# Nanobody substitutions against a Cohnella adhesin

The target is an adhesin from Cohnella, possibly a single domain of it.

Target sequence: MKISDEAKVILTSALAENDCDCLRVISEAYCCGPELSFELNKRQAHDTATTINGIVVVMDAQTTSKAENITITTNDVGELVMEDAGPSCCS

Starting nanobody, numbered sequentially along the chain: DVQLQESGGGLVQAGGSLRLSCAASGSTPRFYRMGWWRQAPGKEREFVARIQIYFAPQLADSVKGRFTISIDSAENTLALQMNRLKPEDTAVYYCFARTSGDYWGQGTQVTVSS

Computed backbone of the complex, before any changes:
């Protein structure tokens, strides 16, 4: 999983504004949808965290493998987007 | 405690449009993730669209260009505009919201006749 420098700036600001300290990555079980979703959250005692481009990211081992080819970047209006270099779940 | 109620479902001919709404009632916290899922008879519930704070809206590939998701923060309501409907869009549509927990609506039936 990668986080662009532009996304880092936005995430750092958004975490501070919402009194959060991590980006949580969640595996989705639904077919033909995004495999992953993202939340701004507070780290819990049971969380397994890693640091990616200065952002604390929380995900379990199963989610880590699904996120391998994911890059978080920004669109032209400054919203966070998920880019996936791997194949879609419905192909 | 939050309760979600969908509205706007119904029967429509292929090529038509419907607008679904989802209203939250009870103790309404700030939702950082809201969306729509659907389930056709005999199939798994599938993702349709999602809005998250700070993130661009996401839509399933099968509905991109036809469906639009929006939120009215003043009314705390979620909407799904469905255009160019196809018979394969026939399903029960569920509203979803996340804060400290997950909340689901009871669903609204959308039927698209050919």
């Amino acid at each position: 999983m990668k986080i662009s420098d532009e996304a880092k700036v936005i995430l750092t600001s958004a975490l501070a504004e919402n009194d959060c300290d991590c980006l949580r990555v969640i595996s989705e079980a639904y077919c033909c949808g995004p495999e992953l979703s993202f939340e701004l959250n507070k780290r819990q005692a049971h969380d397994t965290a890693t640091t990616i481009n200065g952002i604390v990211v929380v995900m379990d081992a199963q989610t880590t493998s699904k996120a391998e080819n994911i890059t978080i970047t920004t669109n032209d209006v400054g919203e966070l987007v998920m880019e996936d270099a791997g194949p879609s779940c419905c192909s | 405690d939050v309760q979600l109620q969908e509205s706007g479902g119904g029967l429509v001919q292929a090529g038509g449009s419907l607008r679904l709404s989802c209203a939250a009632s009870g103790s309404t916290p700030r939702f950082y993730r809201m969306g729509w899922w659907r389930q056709a008879p005999g199939k798994e519930r599938e993702f349709v669209a999602r809005i998250q704070i700070y993130f661009a809206p996401q839509l399933a590939d099968s509905v991109k260009g036809r469906f639009t998701i929006s939120i009215d923060s003043a009314e705390n309501t979620l909407a799904l505009q469905m255009n160019r409907l196809k018979p394969e869009d026939t399903a029960v549509y569920y509203c979803f919201a996340r804060t400290s927990g997950d909340y689901w609506g009871q669903g609204t039936q959308v039927t698209v006749s050919s």

All structures and binding changes described here are computational predictions, not laboratory measurements.

## CDR1 and CDR2 at the target's helix and strands

Step 1 combines Y32F in CDR1 with F55G in CDR2, and computed binding goes down. Y32 has no lasting target contact in the parent, whereas F55 rests against target F38 and L80. The variant has no reliable binding pose. Stripping a hydrophobic ring down to glycine is the likelier cause, but the two substitutions are not tested separately.

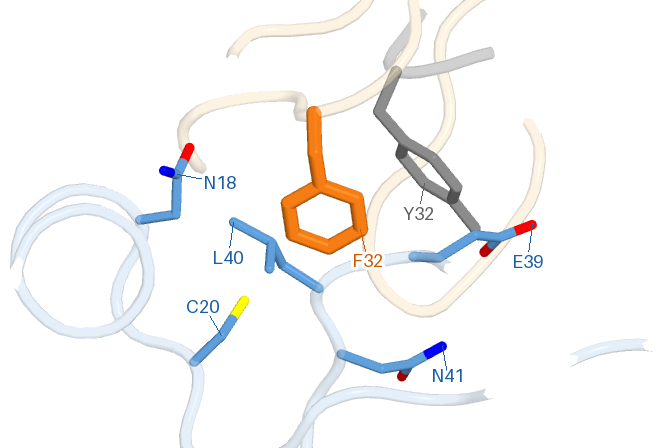
Y32F near target E39, L40 and N41, with the old side chain gray, the new one orange and target residues blue. These views use one predicted model apiece and draw its polar contacts as dashes; some don't hold up in repeat predictions, and the text doesn't count them.

Step 2 pairs Y32R with Y54H in CDR2, leaving the modelled interface about the same. R32 gains a hydrogen bond to the backbone of target L40. The parent's Y54 lies against target A14 and L40, hydrogen-bonds to E17 and N18 on the target helix, and shares a backbone hydrogen bond with target L80. H54 keeps only the A14 contact and the backbone bond. Gain and loss may cancel, and the parent stays.

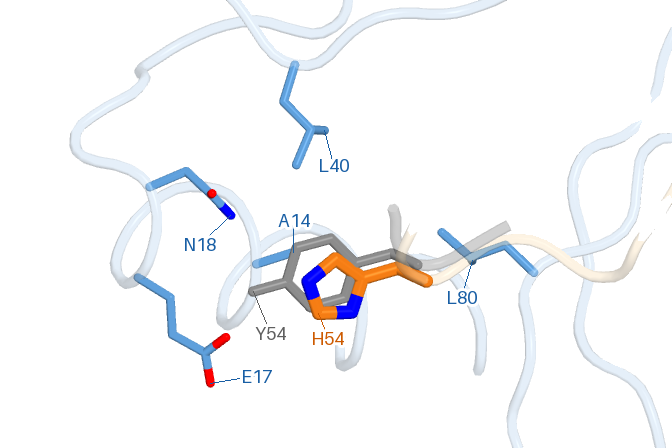
Y54H beside target A14, E17, N18, L40 and L80.

In step 3, Y54F alone is predicted to impair binding. The variant cannot be placed on the target with confidence. Phenylalanine lacks only tyrosine's hydroxyl, which suggests that polar bonding to target E17 and N18 is valuable.

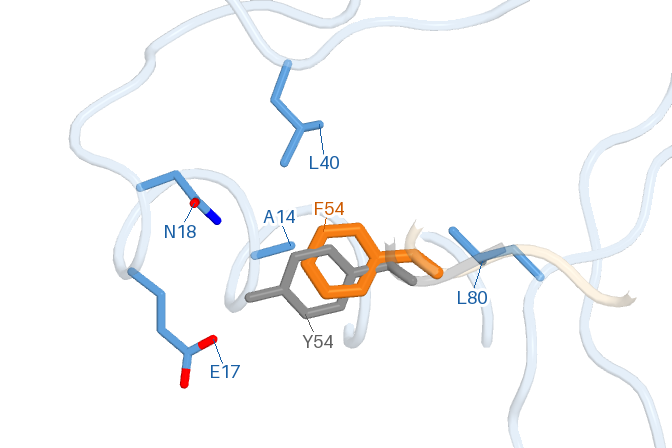
Y54F with target A14, E17, N18, L40 and L80.

With Y54L and P57Y, both in CDR2, the modelled interface deteriorates in step 4. No dependable pose emerges. Leucine offers neither Y54's ring nor its hydroxyl, while losing P57, which only grazes target E79, could loosen the loop. Either could contribute.

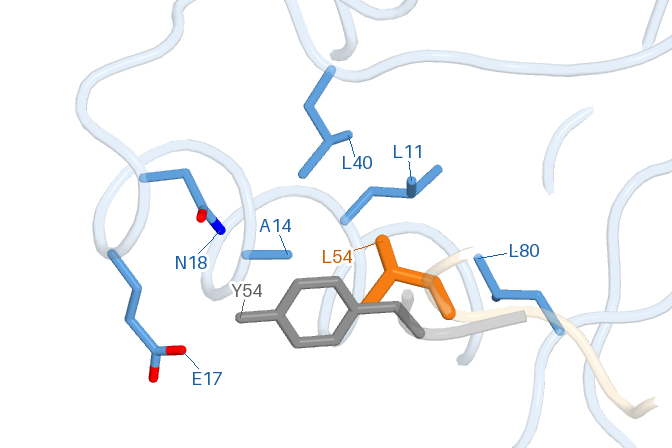
Y54L among target L11, A14, E17, N18, L40 and L80.

Step 5 tries A56L in CDR2, and computed binding goes down. A56 sits against target E79 and forms a backbone hydrogen bond with target L80. The variant's pose is uncertain, but a larger side chain plausibly interferes with this close approach of the two backbones.

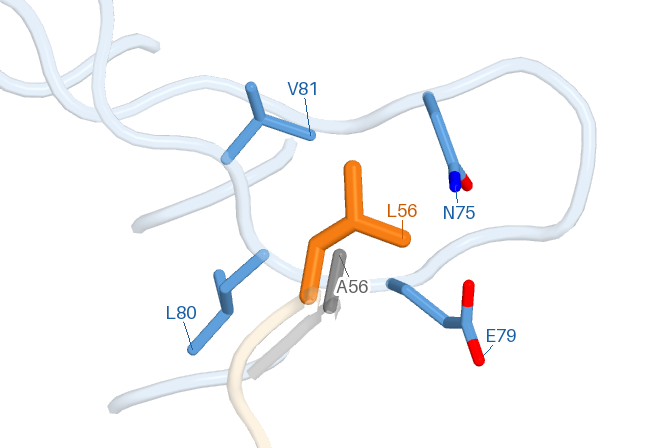
A56L near target N75, E79, L80 and V81.

Y54I, in step 6, is predicted to impair binding. Again there is no trustworthy pose. Isoleucine could supply hydrophobic surface for target A14 and L40, but its short, branched side chain cannot hydrogen-bond to the helix.

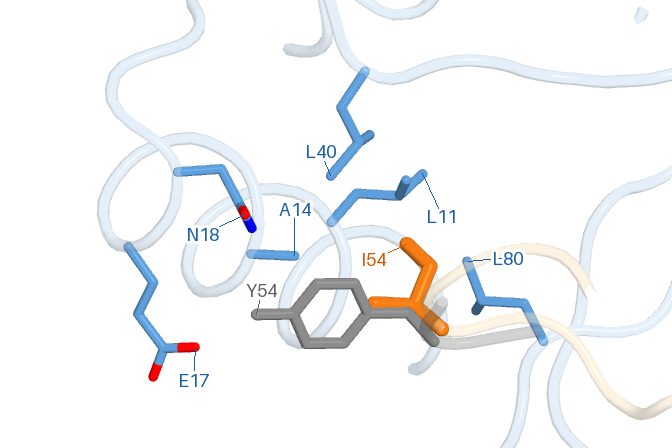
Y54I among target L11, A14, E17, N18, L40 and L80.

Step 7 makes A56N, and the modelled interface deteriorates. Alanine's contacts with target E79 and L80 give way to an unresolved pose. Since polar asparagine and nonpolar leucine both lose ground, size may matter more here than polarity.

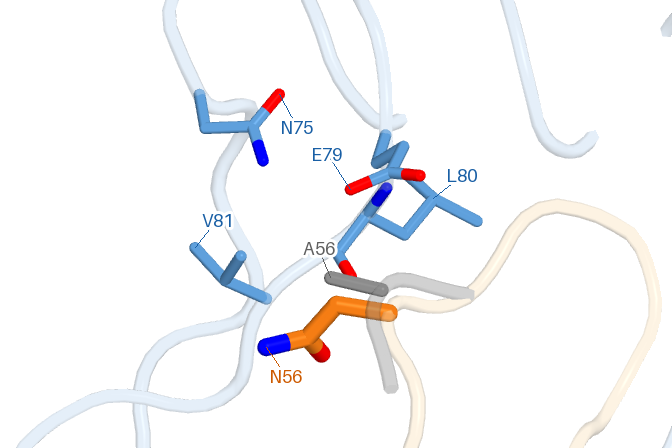
A56N near target N75, E79, L80 and V81.

Computed binding goes down in step 8, with Y54N and Q58P in CDR2. No reliable pose is found. Asparagine is polar but probably too short to span Y54's contacts. Q58 only brushes target P34 and M82, yet proline could distort the backbone there, so the cause remains ambiguous.

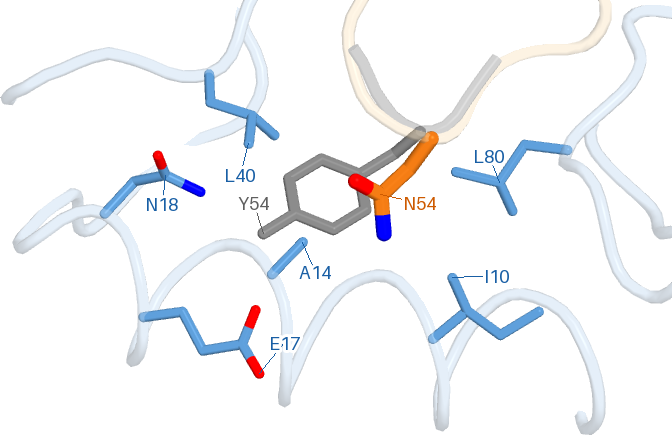
Y54N among target I10, A14, E17, N18, L40 and L80.

## Around target E28, E39 and the neighbouring strands

Step 9 introduces Y32K in CDR1 and I53K in CDR2, which together are predicted to improve binding. Neither old residue has a persistent target contact. K32 now lightly touches target L40 and N41, K53 still makes no stable contact, and the binder's R33 gains a salt bridge to target E39. Extra positive charge may suit this acidic surface, though neither lysine can be credited alone. Both pass into the new parent.

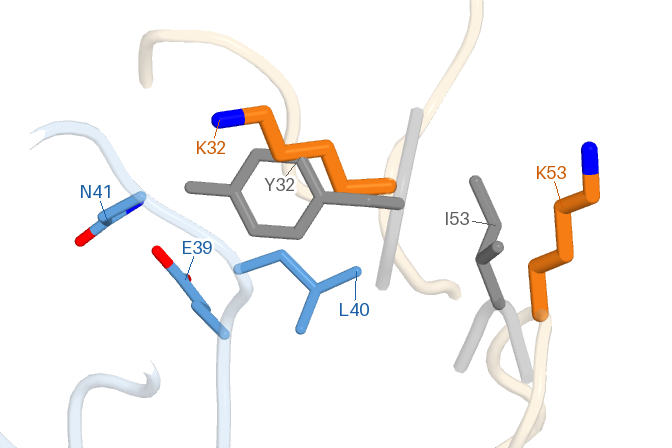
Y32K and I53K with target E39, L40 and N41.

Step 10, R33T in CDR1, leaves computed binding essentially unchanged. R33 forms salt bridges with target E28 and E39 and a hydrogen bond with target S37, and threonine keeps none of them. Meanwhile, R98 in CDR3 switches its salt bridge from target E39 to E28, and framework F47 gains contact with target G33. These shifts may compensate, making arginine dispensable here. The parent is retained.

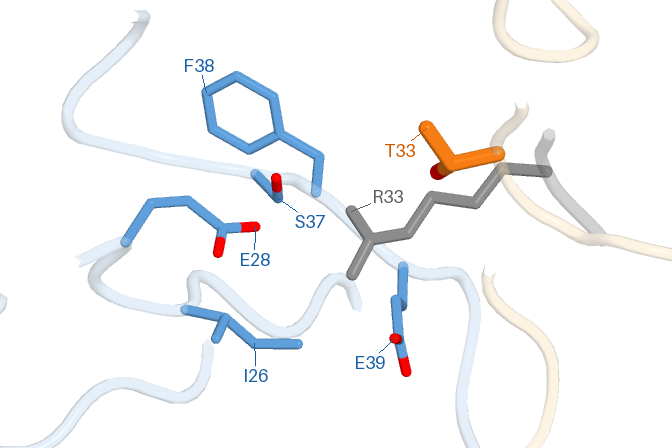
R33T near target I26, E28, S37, F38 and E39.

Step 11 combines F55L and A56M, and the modelled interface deteriorates sharply. The variant has no credible pose. It removes the ring lying against target F38 and L80 while enlarging the residue beside target E79. The loss fits the earlier results at both positions, but cannot be divided between them.

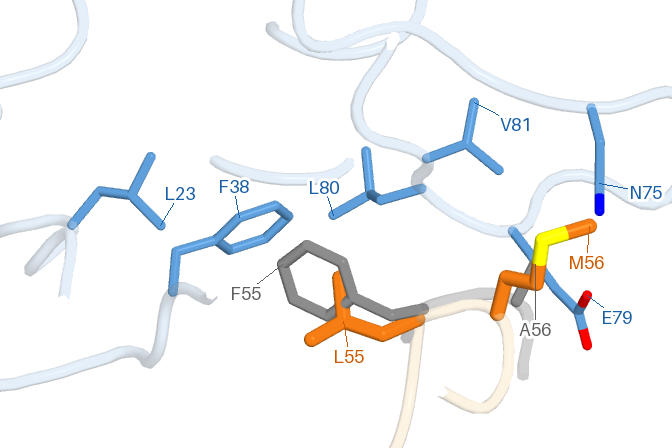
F55L and A56M with target L23, F38, N75, E79, L80 and V81.

Step 12 repeats Y54F on the lysine-bearing parent, and computed binding goes down. This time the pose is interpretable: F54 keeps the contacts with target A14 and L40 and the backbone bond to target L80, but loses the hydrogen bonds to target E17 and N18. The binder's R98 also loses its salt bridge to target E39. The hydroxyl appears to add something that the ring alone cannot supply.

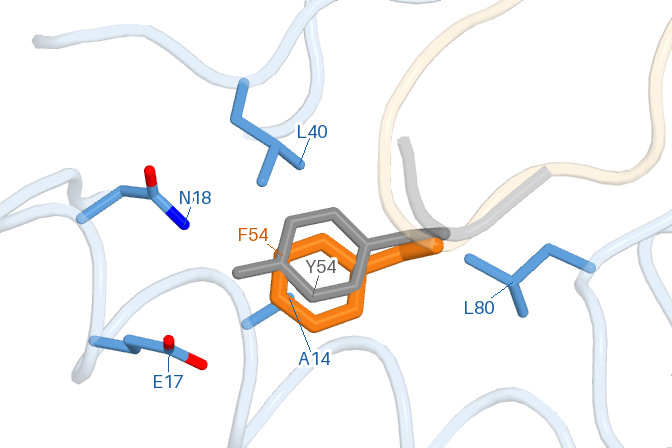
Y54F beside target A14, E17, N18, L40 and L80.

## The target's E28–P34 loop and adjacent strands

With Q58F in step 13, the modelled interface improves. Where glutamine only skims target P34 and M82, phenylalanine settles against P34, a favorable pairing of aromatic and proline rings. The binder's F47 gains contact with target G33, and the hydrogen bond to target S37 passes from R33 to R50 in CDR2. F58 is carried forward.

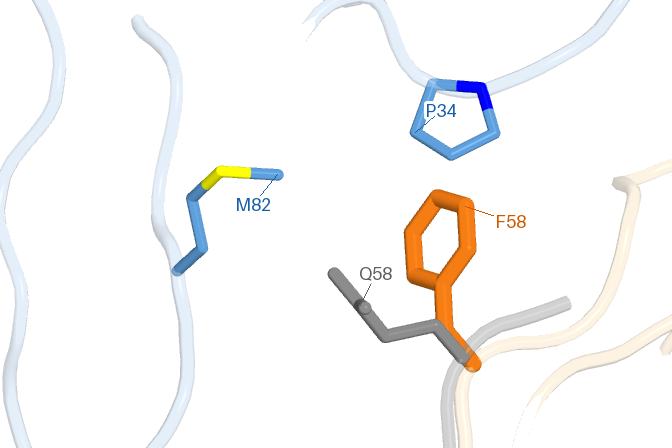
Q58F beside target P34 and M82.

Step 14, R33Y, is predicted to improve binding. Salt bridges to target E28 and E39 are replaced by a hydrogen bond to E28. The binder also loses R50's bond to target S37 and R98's salt bridge to target E39. In exchange, framework W37 meets target G33, F47 forms a backbone hydrogen bond with target C32, and F96 in CDR3 rests against target Y30. Tyrosine may let the target loop seat more closely against the binder. This variant becomes the parent.

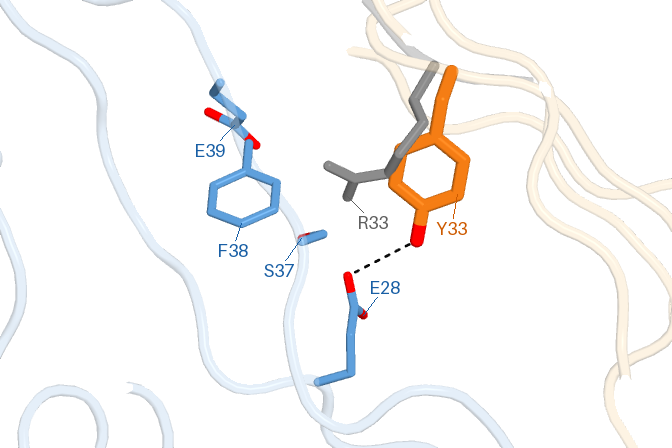
R33Y with target E28, S37, F38 and E39.

Step 15 makes Q52M in CDR2, and computed binding goes down steeply. Glutamine hydrogen-bonds to the backbone of target F38, whereas methionine makes only a glancing contact. The binder's R50 comes against target S37, but the loop contacts just gained by W37, F47 and F96 disappear. Q52's amide probably helps hold the whole binder in position.

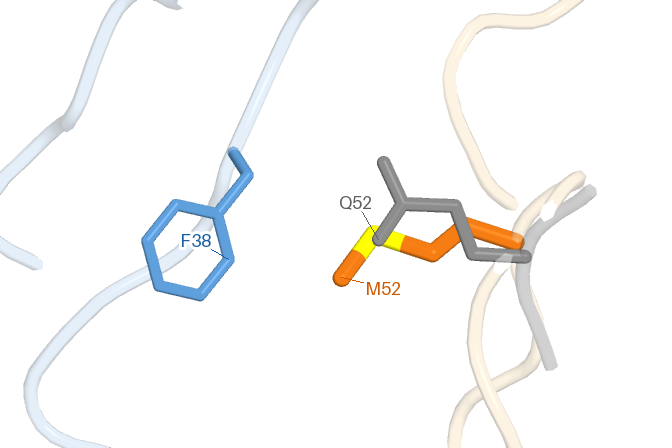
Q52M beside target F38.

A56Y, in step 16, is predicted to impair binding severely. Y56 keeps both the contact with target E79 and the backbone bond to target L80, so local contacts do not explain the loss. Farther away, the binder's W37 loses target G33, F96 loses target Y30, F47's backbone bond moves from target C32 to C31, and R50 meets target S37. The bulky ring may shift how the binder sits.

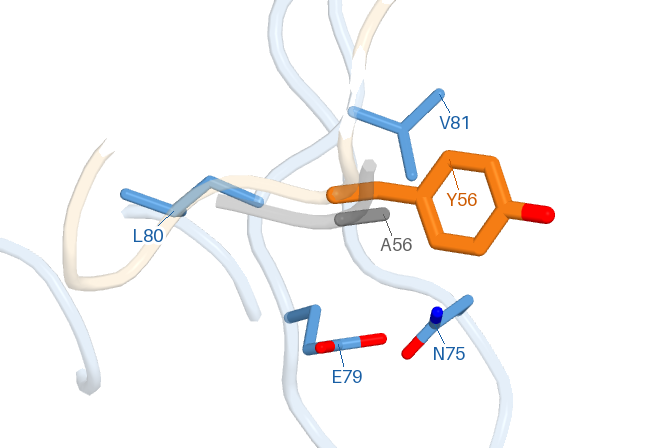
A56Y near target N75, E79, L80 and V81.

Step 17 pairs P29D and Y33L in CDR1, and the modelled interface deteriorates. Position 29 has no consistent target contact before or after. L33 loses the hydrogen bond to target E28 and only grazes target S37. The binder's K32 loses contact with target E39 and W37 with target G33, while F47's backbone bond slips to target C31 and R50 meets target S37. This fits a positioning role for Y33, though P29D could also alter the loop or add unwelcome negative charge.

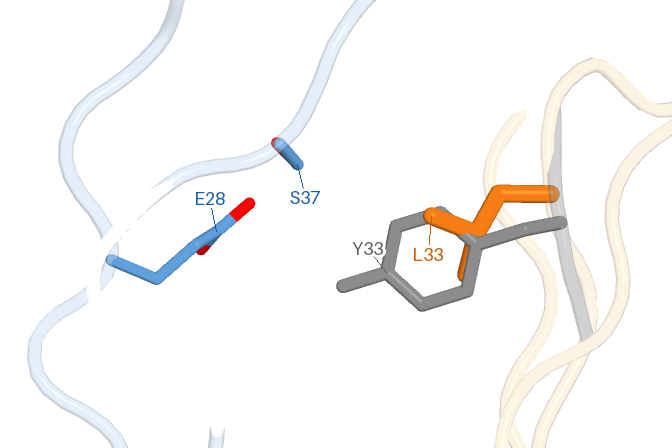
Y33L with target E28 and S37.

## The resulting interface

The best design comes from step 14 and carries Y32K, R33Y, I53K and Q58F. Its modelled interface is confidently predicted and greatly improved over the start.

Final sequence: DVQLQESGGGLVQAGGSLRLSCAASGSTPRFKYMGWWRQAPGKEREFVARIQKYFAPFLADSVKGRFTISIDSAENTLALQMNRLKPEDTAVYYCFARTSGDYWGQGTQVTVSS

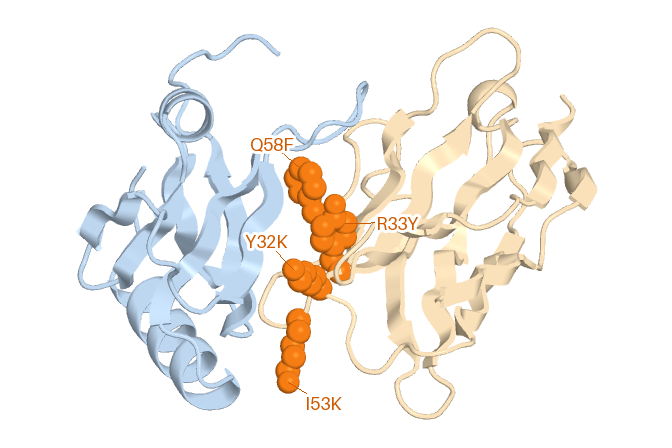
The final complex, with the target pale blue, the binder pale orange and side chains that differ from the start as orange spheres.

The predictions favor keeping the core of CDR2. Position 52 suits an amide that bonds to the backbone of target F38. Position 54 suits tyrosine, with its ring against target A14 and L40 and hydrogen bonds to target E17 and N18. Histidine holds level there, but is tested only alongside Y32R. F55 covers target F38 and L80, although its replacements are never isolated. Position 56 favors small alanine where the binder's backbone meets target L80.

Around the target loop, the predictions favor aromatics: F58 against P34 and Y33 bonding to E28. The binder's W37, F47, F96 and W104, untested by substitution, cradle target Y30 through P34, and its D102 hydrogen-bonds to Y30. Positive charge appears to suit the acidic residues nearby, with K32 pairing with target E39 and R98 with target E28, though K32 is supported only together with K53.

The changes to avoid, on these predictions, are enlarging position 56, putting a purely nonpolar side chain at 52 or 54, and probably removing the ring at 55.